The target was a tyrosine-specific protein phosphatase domain-containing protein from Erysipelothrix, with this sequence: MIQCLNGGIAMSELINFRDFGGYPTKDGRKIKTGIFYRSGSYRDLTEEDRAYVKTLNIQNLHDFREPTELDKDERKEGLAKNVHNISASLHLGGFEEDPSVPYTVLSSESMIEFYEKLPFSNPAYQNVFKVLQEDDAVPYLHNCTAGKDRTGVATALIQLALGMHEDAIVYDYMLSMEAYDAIFENEVRRLKEGRTVETLLYKVPGLIIKPGYLKSALSAIIEKYGTYESYFEEEYGLDSEKLEALRNRYTER

The starting design was an 88-residue minibinder: MIVIMDPADILRNALRIIRYEYPDEGLKIVSKKVEPSEDGSIKTVTLELELGGKPFTLILKEEVEDLEEFIEEVDEIIEDFEEEYEEQ

Structure prediction before any mutation:
């Protein structure tokens, strides 16, 4: 996956990896390329994948996974100068089953509720915006397990702060569909250990990607704060001057 | 190429997981029933299955904008699954 699509190289074990810059912003600039990256987990990285990531000189890596998702044999060490392991989901109660929902009933409702909660009082995302205000913050890489949900919301929040259009943010989010087969195979393997089919069925809504998942997070922001500007100020202390400073730093003409 | 996720894709993934977990068991779709909620905003698909000869009921509930399109997607998922099962 790393650079493979552009160079015709076969897919790597680095799931859902990509640059999330290069998009136009509302003020006629664009987000710089080569400074913002996203990924799924680093399980089973090849030596070639590892060498490639090292060439990016990642200054800050944010891993949004819960402690129970971290793998001892994961090949993450040495990929970045600074590693931030702050869960984007543990403060929401983690990935526990909802005993009030029958296991044979499948619905997007649980994922929509999860997305609606992610933008608020989130220590992982608060740390992202703290780091992005520091000198030498980039190149930047963030991940969760699939690089889809927790990472997808984090990516959207950075893109919003830099002034990217919502339609383009949703389009970029949906590019995770290109990694769908790898995400499915990796998640099914992870879910299979010690589980019944019933408990695996609870996880099915989280295996797919829908525009409505991200849109529900964005709508929740507007419902609570009225504008994204109020959201960034209230949740992160990013007033208009600080937002413009981020845009001057990370966008270009 | 980007693959667009259909509203019924939760069902497709559920069937894939059941097949992966029970590859040697016979999985068969016995019947399908589609019902709207009273307000029409939620569609319910009830699948009666057999897994290793034992009955199993799977229920999909989704908010959909177009009932006819949703039914067509469900039917396509079932047809694809039955074709893959017969070819195993």
């Amino acid at each position: 996956m790393i650079q493979c699509l552009n160079g015709g190289i076969a897919m790597s074990e680095l799931i859902n990896f990509r640059d999330f810059g290069g998009y136009p912003t509302k003020d006629g600039r664009k987000i710089k390329t080569g400074i913002f990256y996203r990924s799924g987990s680093y399980r089973d990285l090849t030596e070639e994948d590892r060498a490639y990531v090292k060439t990016l000189n990642i200054q800050n890596l944010h891993d949004f996974r819960e402690p129970t998702e971290l793998d001892k044999d994961e090949r993450k060490e040495g990929l970045a100068k600074n590693v931030h392991n702050i869960s984007a989901s543990l403060h929401l109660g983690g990935f526990e089953e909802d005993p009030s929902v029958p296991y044979t009933v499948l619905s997007s409702e649980s994922m929509i509720e999860f997305y609606e909660k992610l933008p608020f009082s989130n220590p992982a995302y608060q740390n992202v915006f703290k780091v992005l205000q520091e000198d030498d913050a980039v190149p930047y890489l963030h991940n969760c397990t699939a690089g889809k949900d927790r990472t997808g919301v984090a990516t959207a929040l950075i893109q919003l702060a830099l002034g990217m259009h919502e339609d383009a943010i949703v389009y970029d989010y949906m590019l995770s569909m290109e990694a769908y087969d790898a995400i499915f195979e990796n998640e099914v393997r992870r879910l299979k250990e010690g589980r019944t089919v019933e408990t695996l069925l609870y996880k099915v809504p989280g295996l797919i990607i829908k525009p409505g998942y991200l849109k529900s997070a964005l709508s929740a922001i507007i419902e609570k704060y009225g504008t994204y500007e109020s959201y960034f100020e209230e949740e992160y202390g990013l007033d208009s001057e600080k937002l413009e400073a981020l845009r001057n730093r990370y966008t270009e003409r | 190429m980007i693959v667009i996720m259909d509203p019924a894709d939760i069902l497709r993934n559920a069937l894939r997981i059941i097949r992966y977990e029970y590859p040697d068991e016979g999985l068969k779709i016995v019947s399908k029933k589609v019902e709207p909620s009273e307000d029409g905003s939620i569609k319910t698909v009830t699948l009666e299955l057999e897994l290793g000869g034992k009955p199993f009921t799977l229920i999909l509930k989704e908010e959909v904008e177009d009932l006819e399109e949703f039914i067509e997607e469900v039917d396509e998922i079932i047809e694809d699954f039955e074709e893959e099962y017969e070819e195993q």

The site was a largely hydrophobic stretch of the target's helices, including Y180, F184, L200, L201, V204 and I208, next to a loop running from T104 to S107. The binder laid its first helix against the helical part and ran its third strand alongside the loop, while its N-terminal tail reached toward the target's Y171 and M177. All structures and outcomes here were computed, so they are plausible predictions that no measurement has checked. Each round was compared with the current lead, initially the starting design.

The first swap was M5→L, in the binder's tail, where methionine rested against the target's M177, Y180, I208 and I209. Predicted affinity was essentially unchanged, and the swap was not kept. The shorter, branched leucine only grazed the target's I209, K210 and P211. Since giving up the methionine's packing cost so little, it probably contributed little.

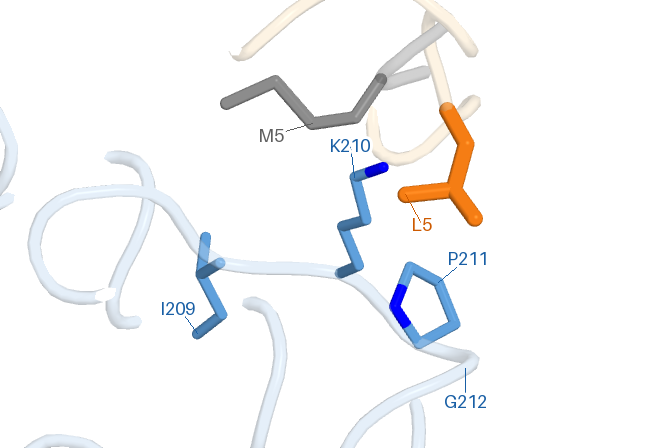
M5→L near the target's I209, K210, P211 and G212, with the old binder laid onto the new pose, the old side chain in gray, the new one in orange and target residues in blue. Only one of the repeated predictions is pictured each time, with dashes for its possible hydrogen bonds; the text goes by what most predictions agree on, which may be fewer bonds.

Next door, I4→L changed a tail residue that had no stable contact with the target. This left predicted affinity about level, and the lead stood. Leucine found no partner either. The binder's V3 picked up the target's M174 while M5 let go of Y180, which suggests a tail able to shift at little cost.

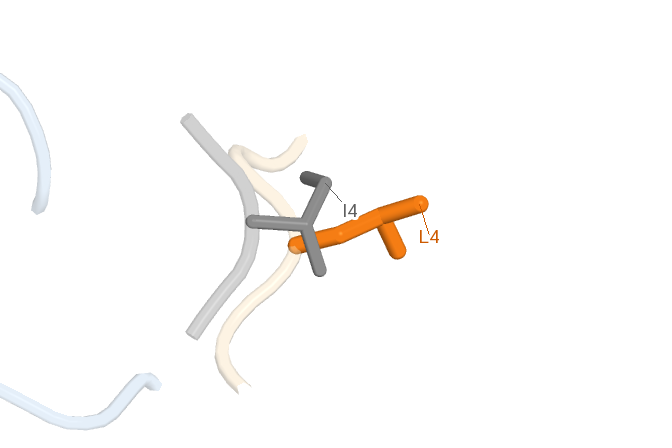
I4→L, with the old binder laid onto the new pose and no target residue close enough to be drawn.

The following round paired A14→V with I18→M in the binder's first helix, where the alanine sat against the target's V204 and the isoleucine against V197. Predicted affinity was lower, so both were dropped. The variant could not be placed on the target with confidence. Valine is bulkier than alanine and less at home in a helix, so it may have crowded V204, but the methionine could equally have been responsible.

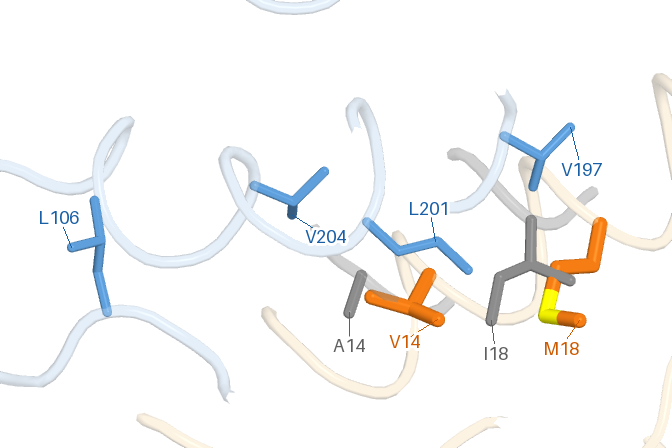
A14→V and I18→M, with the target's L106, V197, L201 and V204.

Y22→F removed the hydroxyl from a tyrosine in the loop after that helix, which leaned on the target's V197. There was no real change in predicted affinity, and tyrosine stayed. Phenylalanine made the same contact, so the ring seems to have been all that V197 needed.

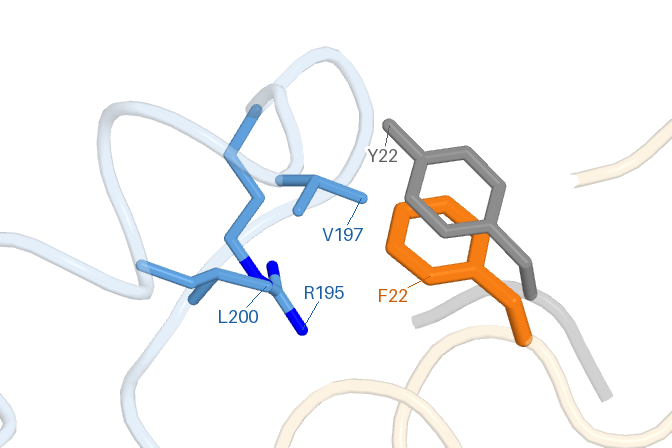
Y22→F beside the target's R195, V197 and L200.

Then came I10→R. This isoleucine in the first helix lay between the two parts of the site, touching the target's L106, S107 and S108 on one side and V204, P205 and I208 on the other. The swap lowered predicted affinity and was discarded. No reliable pose emerged. A long, charged side chain was probably a poor match for a mostly nonpolar pocket with no acidic partner among those residues.

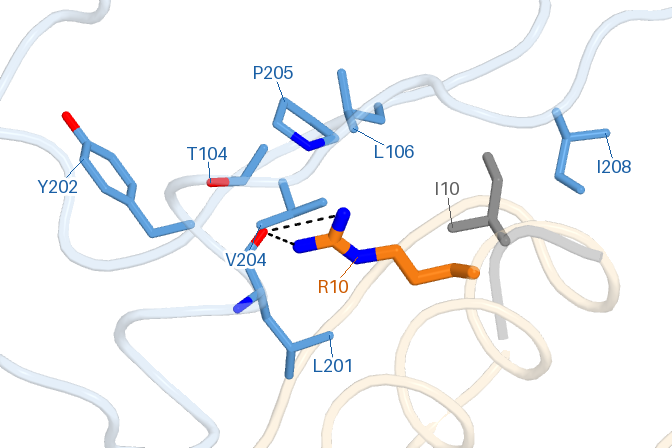
I10→R among the target's T104, L106, L201, Y202, V204, P205 and I208.

Further along the helix, I17→P replaced a side chain that packed against the target's F184, L200 and L207. Predicted affinity came out about the same, and the lead did not change. That result is doubtful, because the variant had no trustworthy pose. Proline lacks the backbone NH that a helix uses for hydrogen bonding, so this is weak evidence that the position tolerates it.

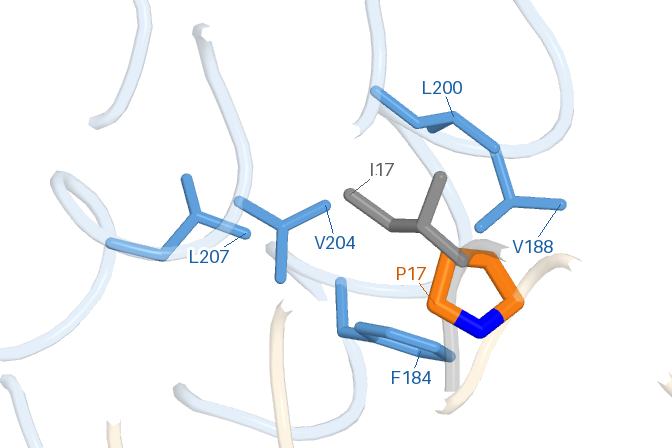
I17→P, with the target's F184, V188, L200, V204 and L207.

On the binder's third strand, L58→K changed a leucine nestled against the target's T104, L106 and L201. The variant's predicted affinity was lower, and it was set aside. Its position on the target was uncertain too. The likely trouble was that lysine brought a charge, which is costly to shield from water, up against the target's leucines.

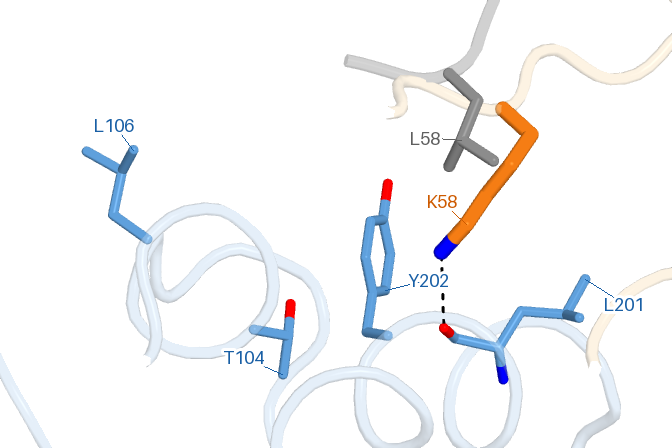
L58→K near the target's T104, L106, L201 and Y202.

E21→R reversed the charge at the end of the first helix, where glutamate lay against the target's L200. Predicted affinity hardly moved, so glutamate remained. Arginine merely brushed the target's L191. Neither residue formed a salt bridge in these structures, which may be why the sign of the charge mattered so little.

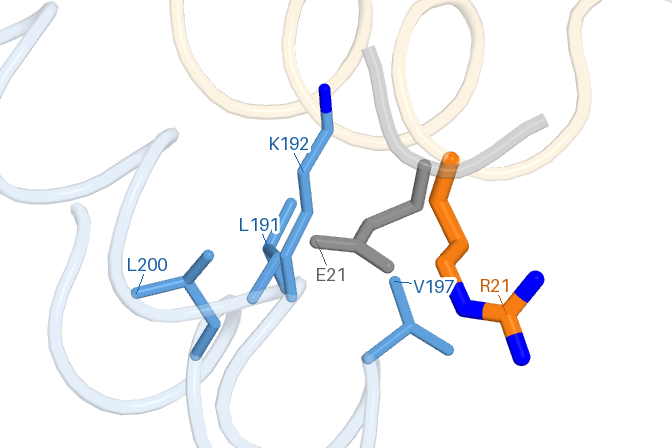
E21→R, with the target's L191, K192, V197 and L200.

Back on the strand, F56→A removed a ring that touched the target's T104, V197 and L201. Predicted affinity held about steady, and the swap was not carried forward. Alanine made no lasting contact, although the binder's E21 now reached V197. The ring apparently mattered less than its size and contacts implied.

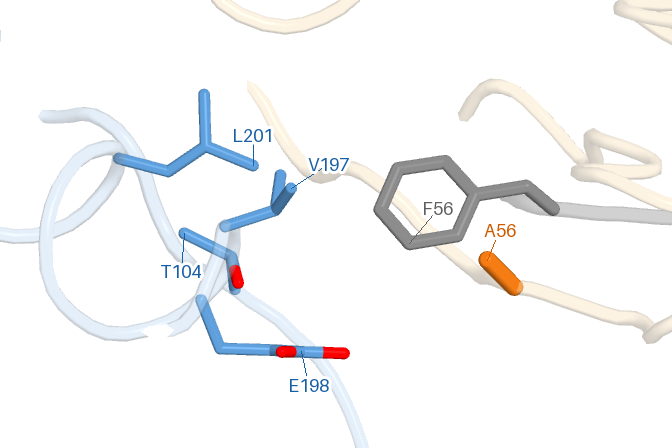
F56→A, with the target's T104, V197, E198 and L201.

I10→L returned to the isoleucine lying between the target's L106–S108 loop segment and V204, P205 and I208. Predicted affinity was higher, and this became the current lead. Leucine held the same contacts apart from S108. Elsewhere, the binder's I17 gained the target's L201, E21 formed a salt bridge with K192, and M5 traded Y180 for M174. Leucine keeps the nonpolar character that arginine lacked, and it branches farther from the backbone than isoleucine, which may have let the helix settle more comfortably.

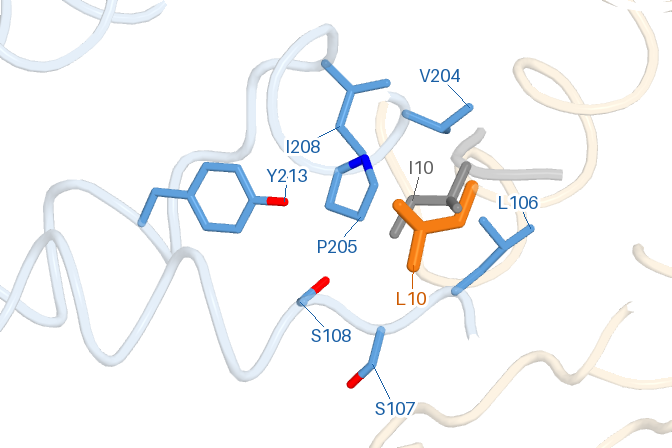
I10→L among the target's L106, S107, S108, V204, P205, I208 and Y213.

The next swap, L60→A, shortened a residue in the third strand that by then only skimmed the target's L106. Predicted affinity was much higher, and the design took over as the current lead, with L10 retained. Alanine also just skimmed L106. The binder's E21 gained a salt bridge with the target's R195 and packing against L200, while M5 lost M174 and I209, and L10 lost L106. These contacts do not readily explain so large a gain. Perhaps the smaller side chain relieved crowding and let the strand and helix sit differently.

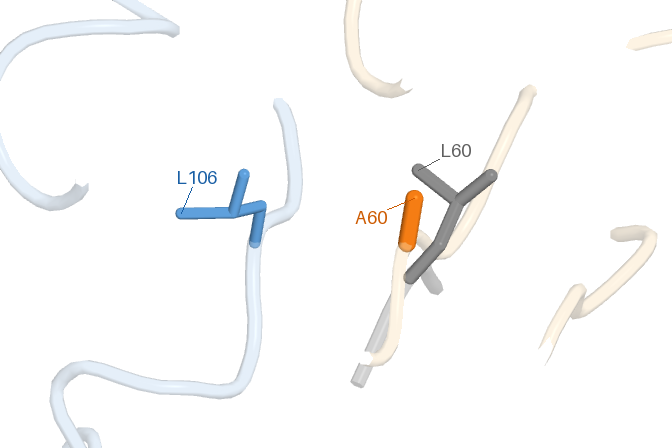
L60→A beside the target's L106.

R16→W and I59→K were made together. The arginine, in the first helix, lay against the target's Y180 and F184. The isoleucine, in the strand, packed against V105 and made backbone hydrogen bonds with T104 and L106. Predicted affinity was far lower, and neither swap survived. The pair yielded no dependable pose. Lysine may have weakened the strand pairing, since isoleucine favors strands and suits a valine neighbor, or the bulky tryptophan may have fitted poorly. This round could not separate the two.

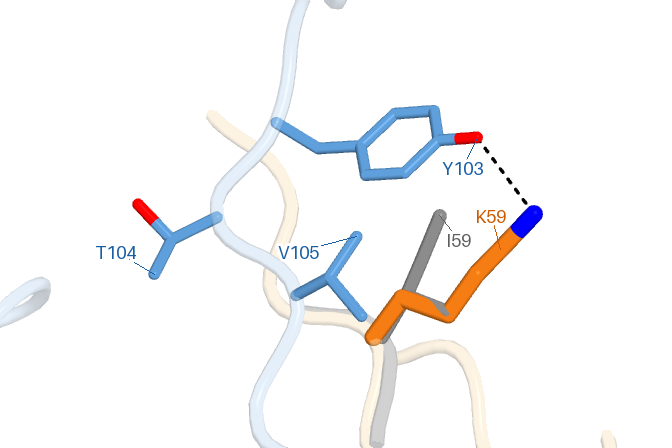
I59→K, with the target's Y103, T104 and V105.

Also in the strand, K61→L replaced a lysine that lay across the target's V105 and shared a backbone hydrogen bond with L106. The result was a much lower predicted affinity, so lysine stayed. Leucine preserved the hydrogen bond and touched S107 instead of V105, a change too modest to explain the drop. Lysine's long chain and charged tip may be better suited to a partly exposed position.

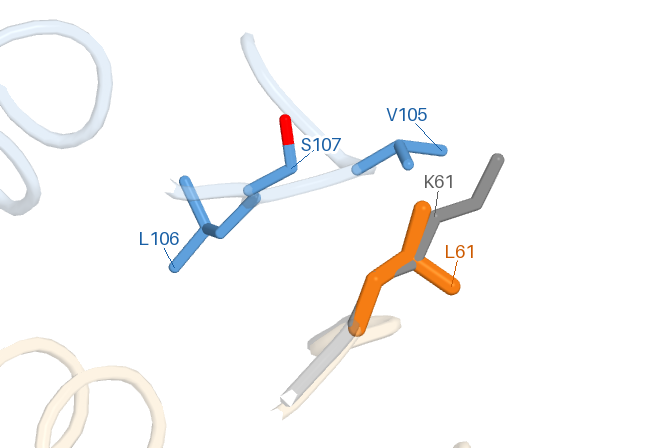
K61→L next to the target's V105, L106 and S107.

D9→A and N13→T changed residues a turn apart in the first helix. The aspartate touched the target's I208, while the asparagine hydrogen-bonded to Y180 and packed against Y180 and I208. With both swaps, predicted affinity was higher, and the pair joined the current lead. Alanine still touched I208. Threonine kept the hydrogen bond to Y180 and packed against F184, V204, L207 and I208. The binder's L10 gained L106 and V204, and V3 gained V170, while I18 lost L201 and F56 lost E198 and L201. Removing a charge beside I208 may have helped, as may threonine's pairing of a hydroxyl with a methyl group, but neither swap was tested alone.

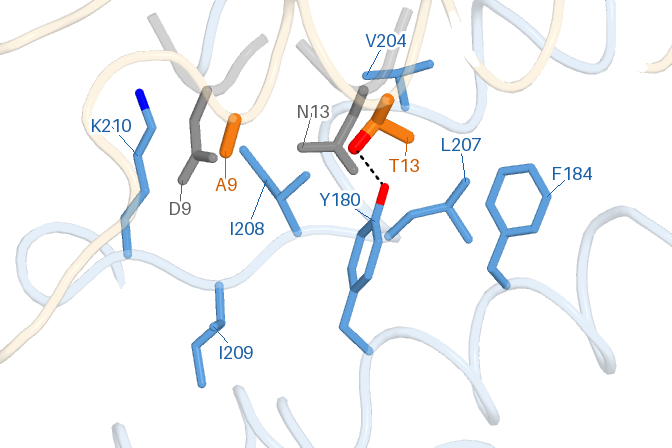
D9→A and N13→T, with the target's Y180, F184, V204, L207, I208, I209 and K210.

That design was the best overall. It carried D9→A, I10→L, N13→T and L60→A, and had a confidently modelled interface and a far higher predicted affinity than the start.

Its sequence was: MIVIMDPAALLRTALRIIRYEYPDEGLKIVSKKVEPSEDGSIKTVTLELELGGKPFTLIAKEEVEDLEEFIEEVDEIIEDFEEEYEEQ

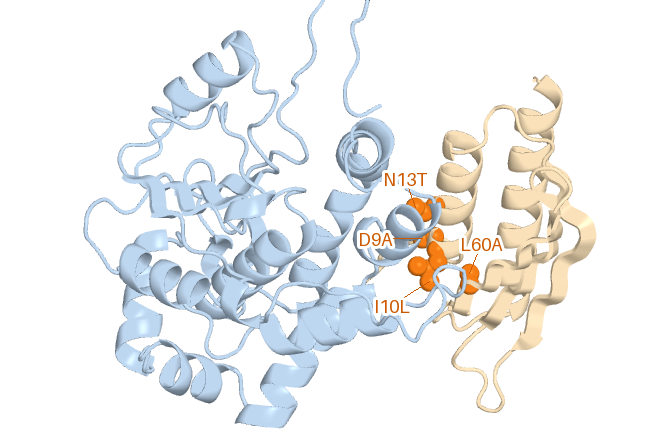
The whole final complex, with the target in pale blue, the binder in pale orange and the side chains that differ from the start as orange spheres.

For this target, the predictions favor a helix that presents a compact, mostly nonpolar face. At binder position 10, leucine was preferred for the pocket formed by the target's L106, V204, P205 and I208. Alanine at 9 and threonine at 13 were favored as a pair, covering I208 while keeping a hydrogen bond to Y180. The binder's I17 packed against the target's F184, V188, L200 and L201. Around this patch, the binder's R16, E21 and E62 formed modelled salt bridges with the target's D181, R195 and K210 respectively, though their individual worth was not established.

The predictions also favor a strand whose backbone pairs with the target's T104 and L106 through binder positions 59 and 61, with leucine at 58, a small alanine at 60 and lysine at 61. They argue against arginine at 10, lysine at 58 and leucine at 61, and against combining V14 with M18 or W16 with K59. Proline at 17 remains doubtful. Positions 4, 5, 22 and 56 were indifferent to the swaps tried on the starting design, and the predicted gains came from fitting smaller or differently shaped side chains along the helix and strand.